The site on this Acinetobacter SinR family protein mixes charged side chains with aliphatic and aromatic ones across helices and adjoining loops. A binder must cover the nonpolar surface while giving polar groups partners to replace the water they lose. All structures and binding effects here are computed estimates that await experimental confirmation.

Target sequence: MSYYTIMFETDDANFGRVEDAIHIVSKGHCQKIAHNFWVVNTIHPDAKKVRDYIKNYLKLDFDDKVFVVAVKEDESPWASWGLDKQVVDWLTSRP

Starting antibody Fv: VH: QVQLQQSGPRLVRPSQTLSLTCAISGDSSENEVNVDSWIRQSPSRGLEWLGRTLPNSPGFNKYAVSVESRITVNPDTSRNQFTLQLNSVTPEDTALYYCARISYDFFDPILKFYWGQGTLVTVSS VL: QSALTQPASVSGSPGQSITISCTGTSSDIGGYSYVHWYQQHPDKAPKVLLYEDSKRPSGVSSRFSGSKSGNTASLTISGLQAEDQADYHCQSTSSDTRGVFGGGTKLTVL

Modelled complex:
Amino acid sequence: MSYYTIMFETDDANFGRVEDAIHIVSKGHCQKIAHNFWVVNTIHPDAKKVRDYIKNYLKLDFDDKVFVVAVKEDESPWASWGLDKQVVDWLTSRP
Amino acid sequence: QVQLQQSGPRLVRPSQTLSLTCAISGDSSENEVNVDSWIRQSPSRGLEWLGRTLPNSPGFNKYAVSVESRITVNPDTSRNQFTLQLNSVTPEDTALYYCARISYDFFDPILKFYWGQGTLVTVSS
Amino acid sequence: QSALTQPASVSGSPGQSITISCTGTSSDIGGYSYVHWYQQHPDKAPKVLLYEDSKRPSGVSSRFSGSKSGNTASLTISGLQAEDQADYHCQSTSSDTRGVFGGGTKLTVL
């Protein structure tokens, strides 16, 4: 299992489909961090495969953006300020 | 090879709860993710989408507005099945009920579609 | 929830081409939604014919093709054959991610 950050730029009307795509690609192992920013934990082997799935599911075109970064699982791979306790608890838990 | 097998009662009395089960069998890849749906069909309304579940995200279920107050879809990934519960049924809920699965492959942009055999449910006194 | 609009019936002779329309709105077919097409023979479950507007599953004849323009998706069957006599359904998804079907089209092969 690997962690990925996923950022979108797409029409706001498409954001319901964004949420569906994230839950599908992660099999529910996901957390919304901000409006267009998610963290997922998934078995996918690399960021390219995660991006390709998201792009096809959302029917994205040339005006849309998806950016996927694999997160190394080092000692403290992330830090935050101002996030809800639920979000921080999810980020600290490990499957 | 993947098959959806439906089960449940064929006659339900008005005001009761209609409950159906869809069991999935056959090979399934860890590289596939699924969207599981219930659909019904009647001569007057044709195919009607009732709702769907994301098996590993049951909090993100979506239901048709027309039945939203009465419907629940519950996945059971340990038994590889999902259920429909439709409360407070009336004769207008008489229909042929189908379960369906759309499978997405992470490595290949091919979708696979599966339908159950259908269960004719009559709501009558 | 609104159904997508399909003609109730169409007919054609063997060898002809026919087109079945499926009209929705800018919040489903005209937006970011894909359209799927299903063929249904009597007493059978629906079977996917085209998915994601125009993609054919393995085993589906190239006589079936799909297109979409604005709020309307179209299924075209070329070289009509007797076995094509069936009901045809379109499906899309509304912007709130709820599924929606068309009313269905009965195709008669004369």

Binder residues are marked HC (heavy chain) or LC (light chain) and numbered sequentially along each chain; unmarked residues belong to the target. Each mutant is compared with the reference, the best design so far.

## Mutant 1

Bearing LC S33D/S94A/S95L, the binder is predicted to bind less strongly. In the reference, LC Ser33 and the LC Ser94 backbone hydrogen-bond to target Arg17, while LC Ser95 grazes Ala13 and Arg17. The mutant cannot be placed reliably, so the cause is unresolved.

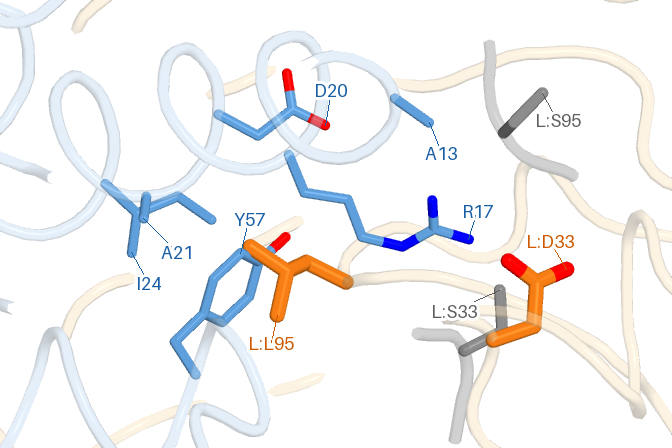
LC S95L/S33D overlaid on the reference pose near Ala13 and Arg17, with old side chains gray, new ones orange and target residues blue. In every panel, a dashed line is a polar contact in that particular model; the discussion ignores those that don't recur across predictions.

## Mutant 2

Computationally, LC T97E compares very unfavorably with the reference. LC Thr97, in CDR-L3, rests against Gly16, Arg17 and Asp20. No dependable pose emerges, but a longer, negatively charged side chain plausibly crowds this helix and repels Asp20.

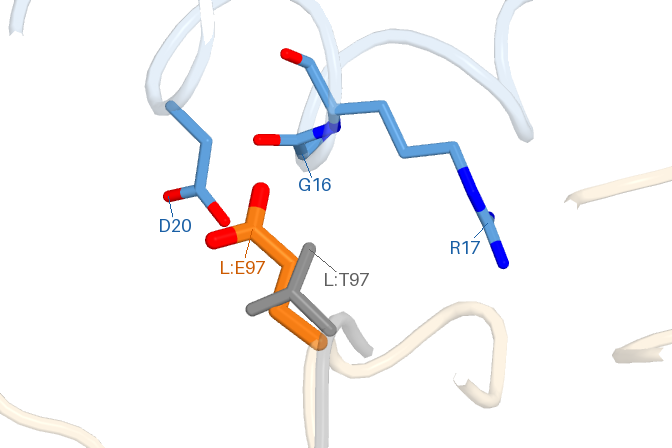
LC T97E overlaid on the reference pose beside Gly16, Arg17 and Asp20.

## Mutant 3

Predicted binding after LC S33G/T97N is far worse. Glycine removes the hydroxyl that bonds to Arg17, and asparagine replaces the threonine lying against Gly16, Arg17 and Asp20. The new contacts are uncertain, and either substitution could be responsible.

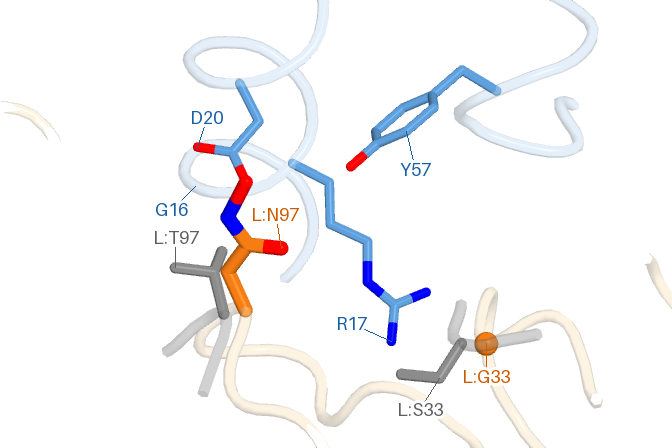
LC S33G/T97N with Gly16, Arg17, Asp20 and Tyr57.

## Mutant 4

LC Y32G is expected to leave the binder better able to bind, and it becomes the reference. The CDR-L1 tyrosine lies against Asp11 and Asn14; glycine instead hydrogen-bonds through its backbone to Asn14 and the Lys59 main chain. Removing the ring probably lets the loop approach more closely. LC Tyr34 gains contacts with Tyr57 and the Lys55 backbone, although HC Ser57 releases His23.

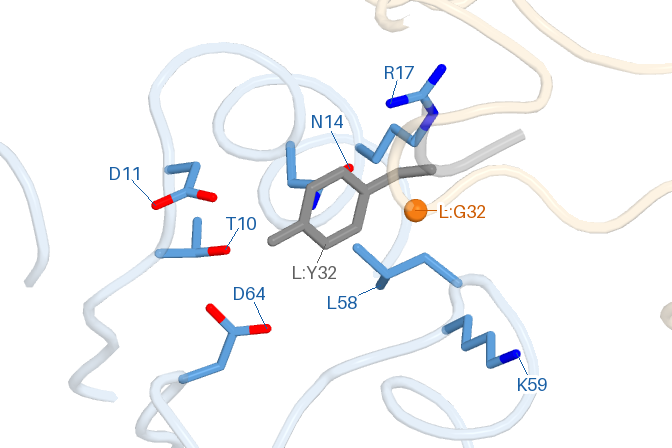
LC Y32G with Asp11, Asn14 and Lys59.

## Mutant 5

In the model, HC R52Y with LC G32A/Y34F renders the binder far less sticky. These substitutions remove the HC Arg52 salt bridge to Asp20, add a methyl where LC Gly32 meets Asn14 and Lys59, and delete the LC Tyr34 hydroxyl that bonds to the Lys55 backbone. Each could be costly, but no trustworthy structure separates them.

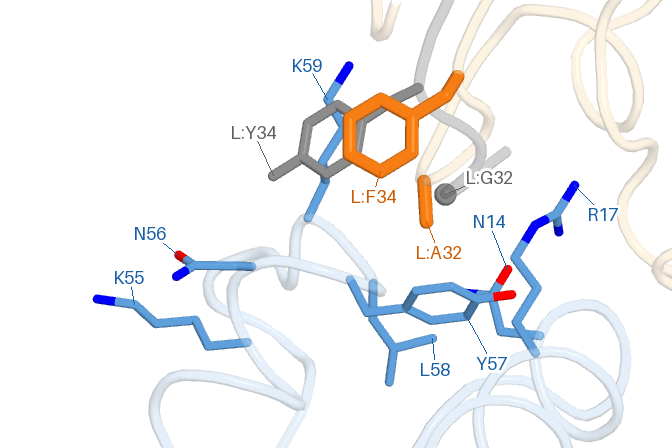
LC G32A/Y34F with Asn14, Lys55, Asn56 and Lys59.

## Mutant 6

For HC N31Y with LC D53Q/T97F, the computed outcome is strongly negative. HC Asn31 and LC Asp53 only brush Ile43 and Lys59, respectively, whereas LC Thr97 sits against the helix and hydrogen-bonds to Asp20. Crowding by phenylalanine is a reasonable suspicion, though the pose is unresolved.

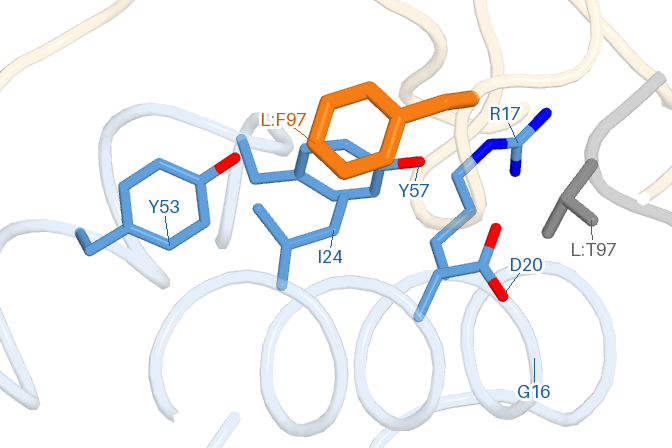
LC T97F overlaid on the reference pose near Gly16, Arg17 and Asp20.

## Mutant 7

With HC F106L/P109Y, the binder is predicted to bind more strongly, and both CDR-H3 substitutions carry forward. HC Phe106 contacts Val25, His44, Lys49 and Tyr53; leucine settles against Ile24, Lys27, Ile43 and Tyr53, with a backbone hydrogen bond to His44. HC Pro109 has no persistent partner, whereas tyrosine reaches Tyr53 and Asn56. The pair seems to cover this largely nonpolar patch better.

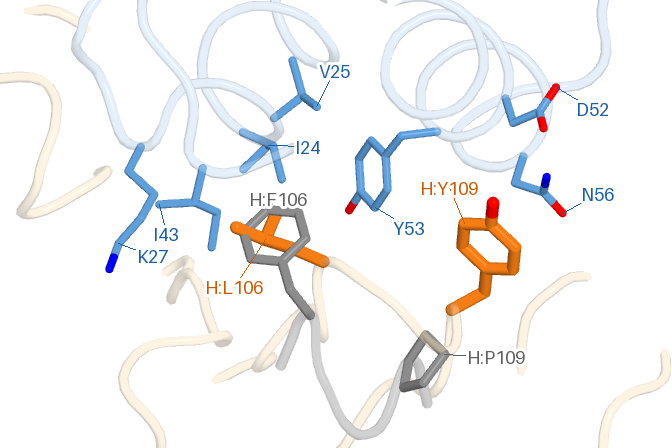
HC F106L/P109Y near Ile24, Ile43, Tyr53 and Asn56, with the earlier binder overlaid on the new pose.

## Mutant 8

Computationally, HC Y109P with LC T93Y/T97E binds much less favorably than the reference. It removes the ring lying on Tyr53 and Asn56 and replaces the threonines that hydrogen-bond to Arg17 and Asp20. The resulting geometry is uncertain, but LC T97E was already damaging alone.

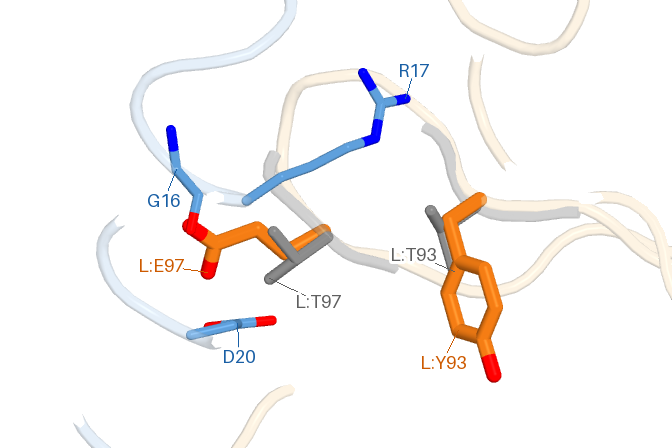
LC T93Y/T97E overlaid on the reference pose beside Gly16, Arg17 and Asp20.

## Mutant 9

Modelled binding after HC Y109P with LC T93Y is far worse, even with LC Thr97 intact. Proline keeps contact with Asn56 but loses Tyr53, and HC Leu106 leaves Ile24 and Tyr53. LC Thr93 bonds to Arg17 through backbone and side chain, whereas tyrosine finds no lasting partner. Both regions may contribute to the loss.

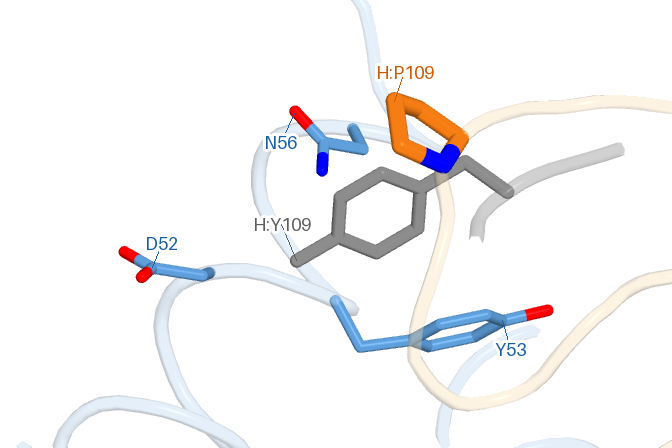
HC Y109P with Asp52, Tyr53 and Asn56.

## Mutant 10

LC S94A is expected to leave the binder less able to bind. The backbone hydrogen bond to Arg17 survives, but nearby LC Thr97 loses its bond to Asp20. The serine hydroxyl may therefore act indirectly, helping to shape CDR-L3.

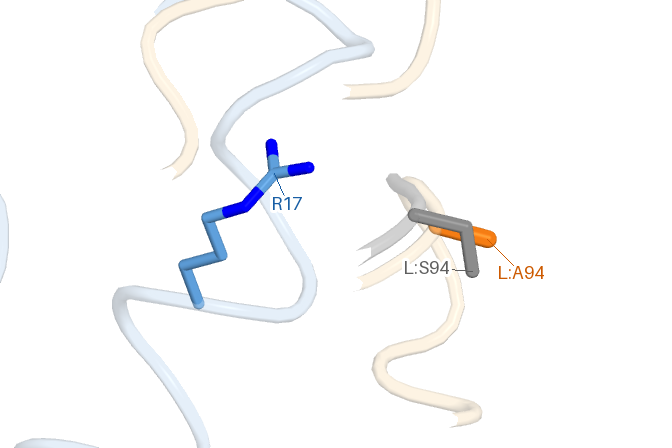
LC S94A beside Arg17.

## Mutant 11

In the model, HC P55A/N56E with LC D28N renders the binder stickier, and this mutant becomes the reference. In CDR-H2, HC Ala55 skims Lys27 where proline had no stable contact, and HC position 56 trades packing against Lys27 for glancing contact with Gly28 and His29. LC position 28 stays marginal to Arg17. HC Leu54 gains His23 and HC Phe60 gains Ile24, while some Arg17 contacts lapse. These shifts do not clearly explain the gain.

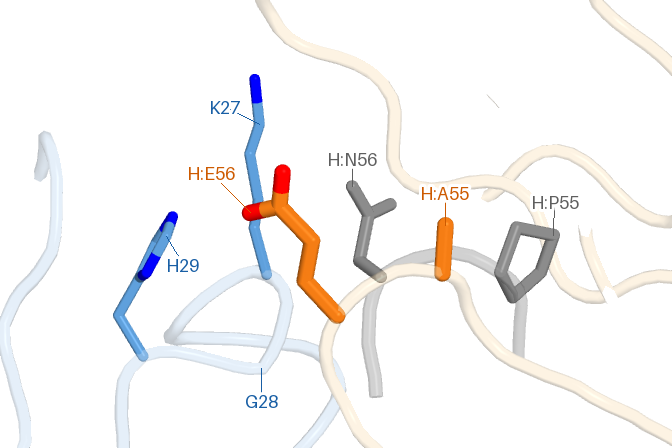
HC P55A/N56E with Lys27, Gly28 and His29.

## Mutant 12

The computed effect of HC R52M is strongly negative. Methionine is long and flexible but uncharged, so it cannot reproduce the salt bridge to Asp20. Although no reliable pose results, this single substitution suggests that the target carboxylate needs its positive partner.

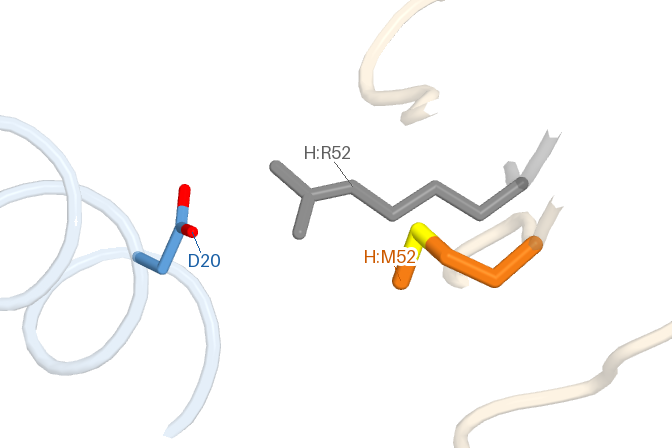
HC R52M beside Asp20.

## Mutant 13

Bearing HC F60H/L106F, the binder is predicted to bind much less strongly. HC Phe60 covers Asp20, His23 and Ile24; histidine hydrogen-bonds to Asp20 and His23 but gives up Ile24. Phenylalanine at HC position 106 shifts toward Val25 and Lys27, losing Ile24, Tyr53 and the backbone bond to His44. The added polar bonds apparently cannot offset the lost packing.

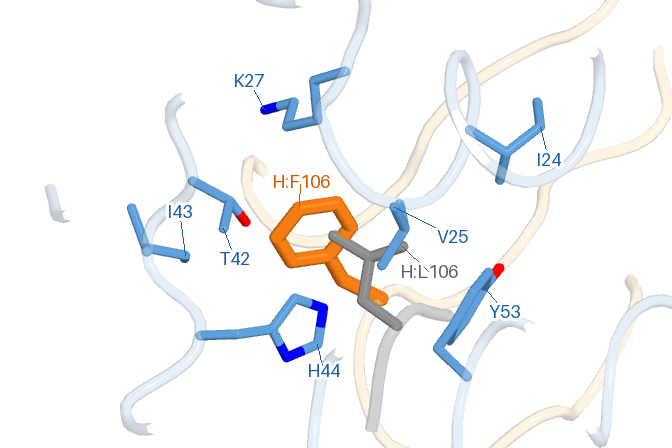
HC L106F with Ile24, Val25, Ile43, His44 and Tyr53.

## Mutant 14

Computationally, HC N31W binds comparably to the reference and is not kept. The CDR-H1 asparagine lies at the fringe of Lys27 and Ile43, and tryptophan makes fuller contact with Ile43. Extra bulk at this edge seems tolerated but unrewarded.

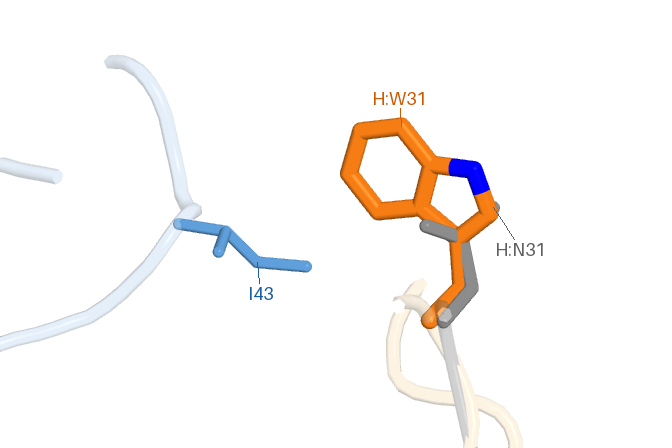
HC N31W beside Ile43.

## Mutant 15

Predicted binding after LC S27V is on par with the reference, which stays unchanged. Serine and valine both hydrogen-bond to Arg17 through the backbone, which probably explains why the exchange matters little.

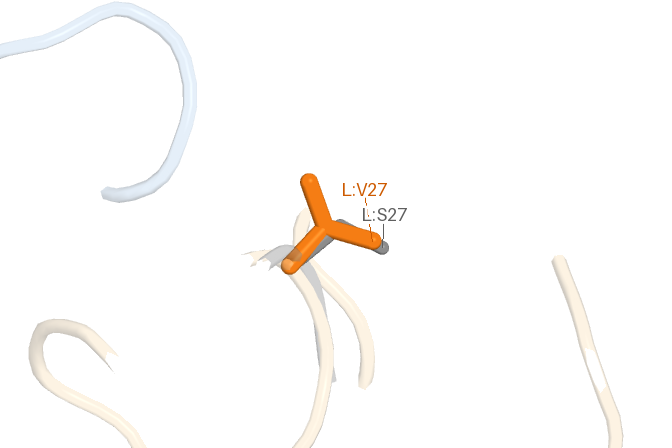
LC S27V, with no target residue near enough to be drawn.

## Mutant 16

HC Y109E with LC S95F is expected to leave the binder far less able to bind. Glutamate puts a charge where tyrosine meets Tyr53 and Asn56, and phenylalanine adds bulk where serine fits against Ala13. Lost packing and crowding are both plausible, but the mutant's placement is uncertain.

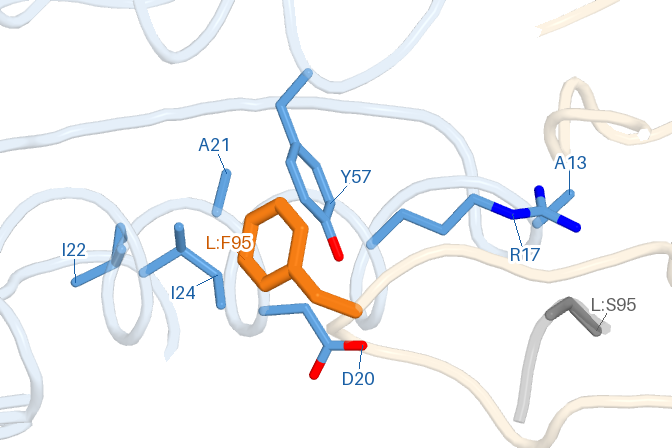
LC S95F overlaid on the reference pose near Ala13, Arg17 and Asp20.

## Mutant 17

In the model, HC V33Y/S57T/G59Q renders the binder less sticky. HC Tyr33 keeps valine's contacts with Ile24 and Lys27 and adds a hydrogen bond to His23. HC Thr57 retains serine's His23 bond and reaches Gly28, while HC Gln59 loses glycine's faint contact with His23. HC Phe60 also leaves Ile24, which may outweigh the additions.

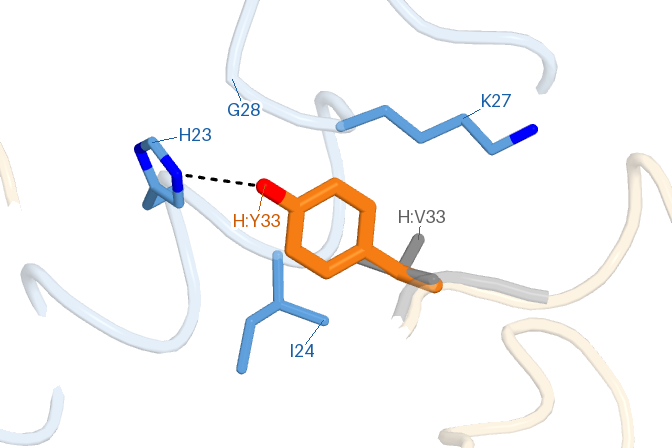
HC V33Y with His23, Ile24, Lys27 and Gly28.

## Mutant 18

For HC L106I with LC S33D, the computed outcome is strongly negative. Aspartate forms a salt bridge with Arg17, which serine only grazes, yet the backbone bonds from LC Ser27 to Arg17 and LC Gly32 to Asn14 disappear. Isoleucine retains Ile43, His44 and Tyr53, but both it and HC Phe60 lose Ile24. Altered branching, a displaced CDR-L1 or both may be responsible.

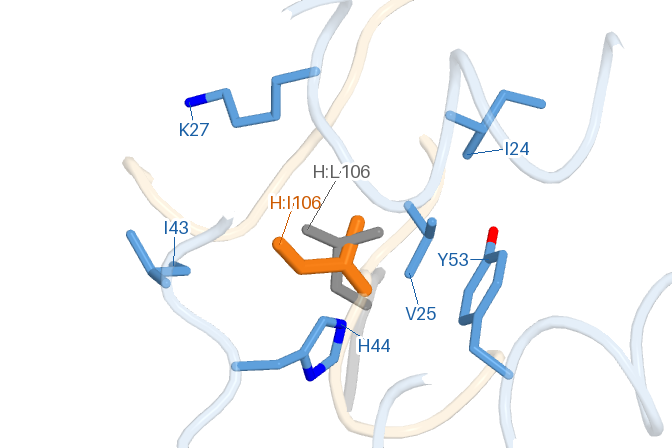
HC L106I with Ile24, Ile43, His44 and Tyr53.

## Design preferences

The best design is mutant 11, which carries HC P55A/N56E/F106L/P109Y and LC D28N/Y32G and is predicted to bind far better than the start.

Final sequence: VH: QVQLQQSGPRLVRPSQTLSLTCAISGDSSENEVNVDSWIRQSPSRGLEWLGRTLAESPGFNKYAVSVESRITVNPDTSRNQFTLQLNSVTPEDTALYYCARISYDLFDYILKFYWGQGTLVTVSS VL: QSALTQPASVSGSPGQSITISCTGTSSNIGGGSYVHWYQQHPDKAPKVLLYEDSKRPSGVSSRFSGSKSGNTASLTISGLQAEDQADYHCQSTSSDTRGVFGGGTKLTVL

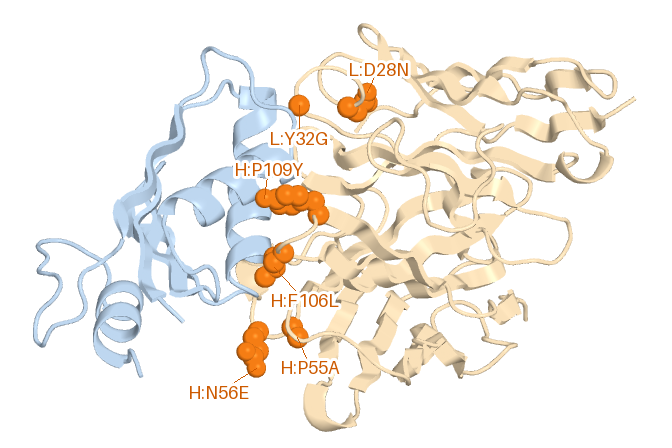
The final complex, with the target pale blue, the binder pale orange and side chains that differ from the start as orange spheres.

The predictions favor nonpolar coverage of Ile24, Ile43 and Tyr53, supplied by HC Leu106 and the aromatic HC Phe60, HC Tyr104, HC Phe107 and HC Tyr109. They also favor a positive partner for Asp20, HC Arg52, and compact residues facing Asn14, Arg17 and Asp20: LC Gly32 for close backbone hydrogen bonding, and the small, hydroxyl-bearing LC Thr93, LC Ser94 and LC Thr97. Single substitutions support the preferences at HC position 52 and LC positions 32, 94 and 97; the others rest on combined substitutions or modelled contacts.

The changes to avoid are neutralizing HC Arg52, putting bulk or negative charge into these CDR-L3 positions, and gaining a hydrogen bond or salt bridge while giving up packing on Ile24.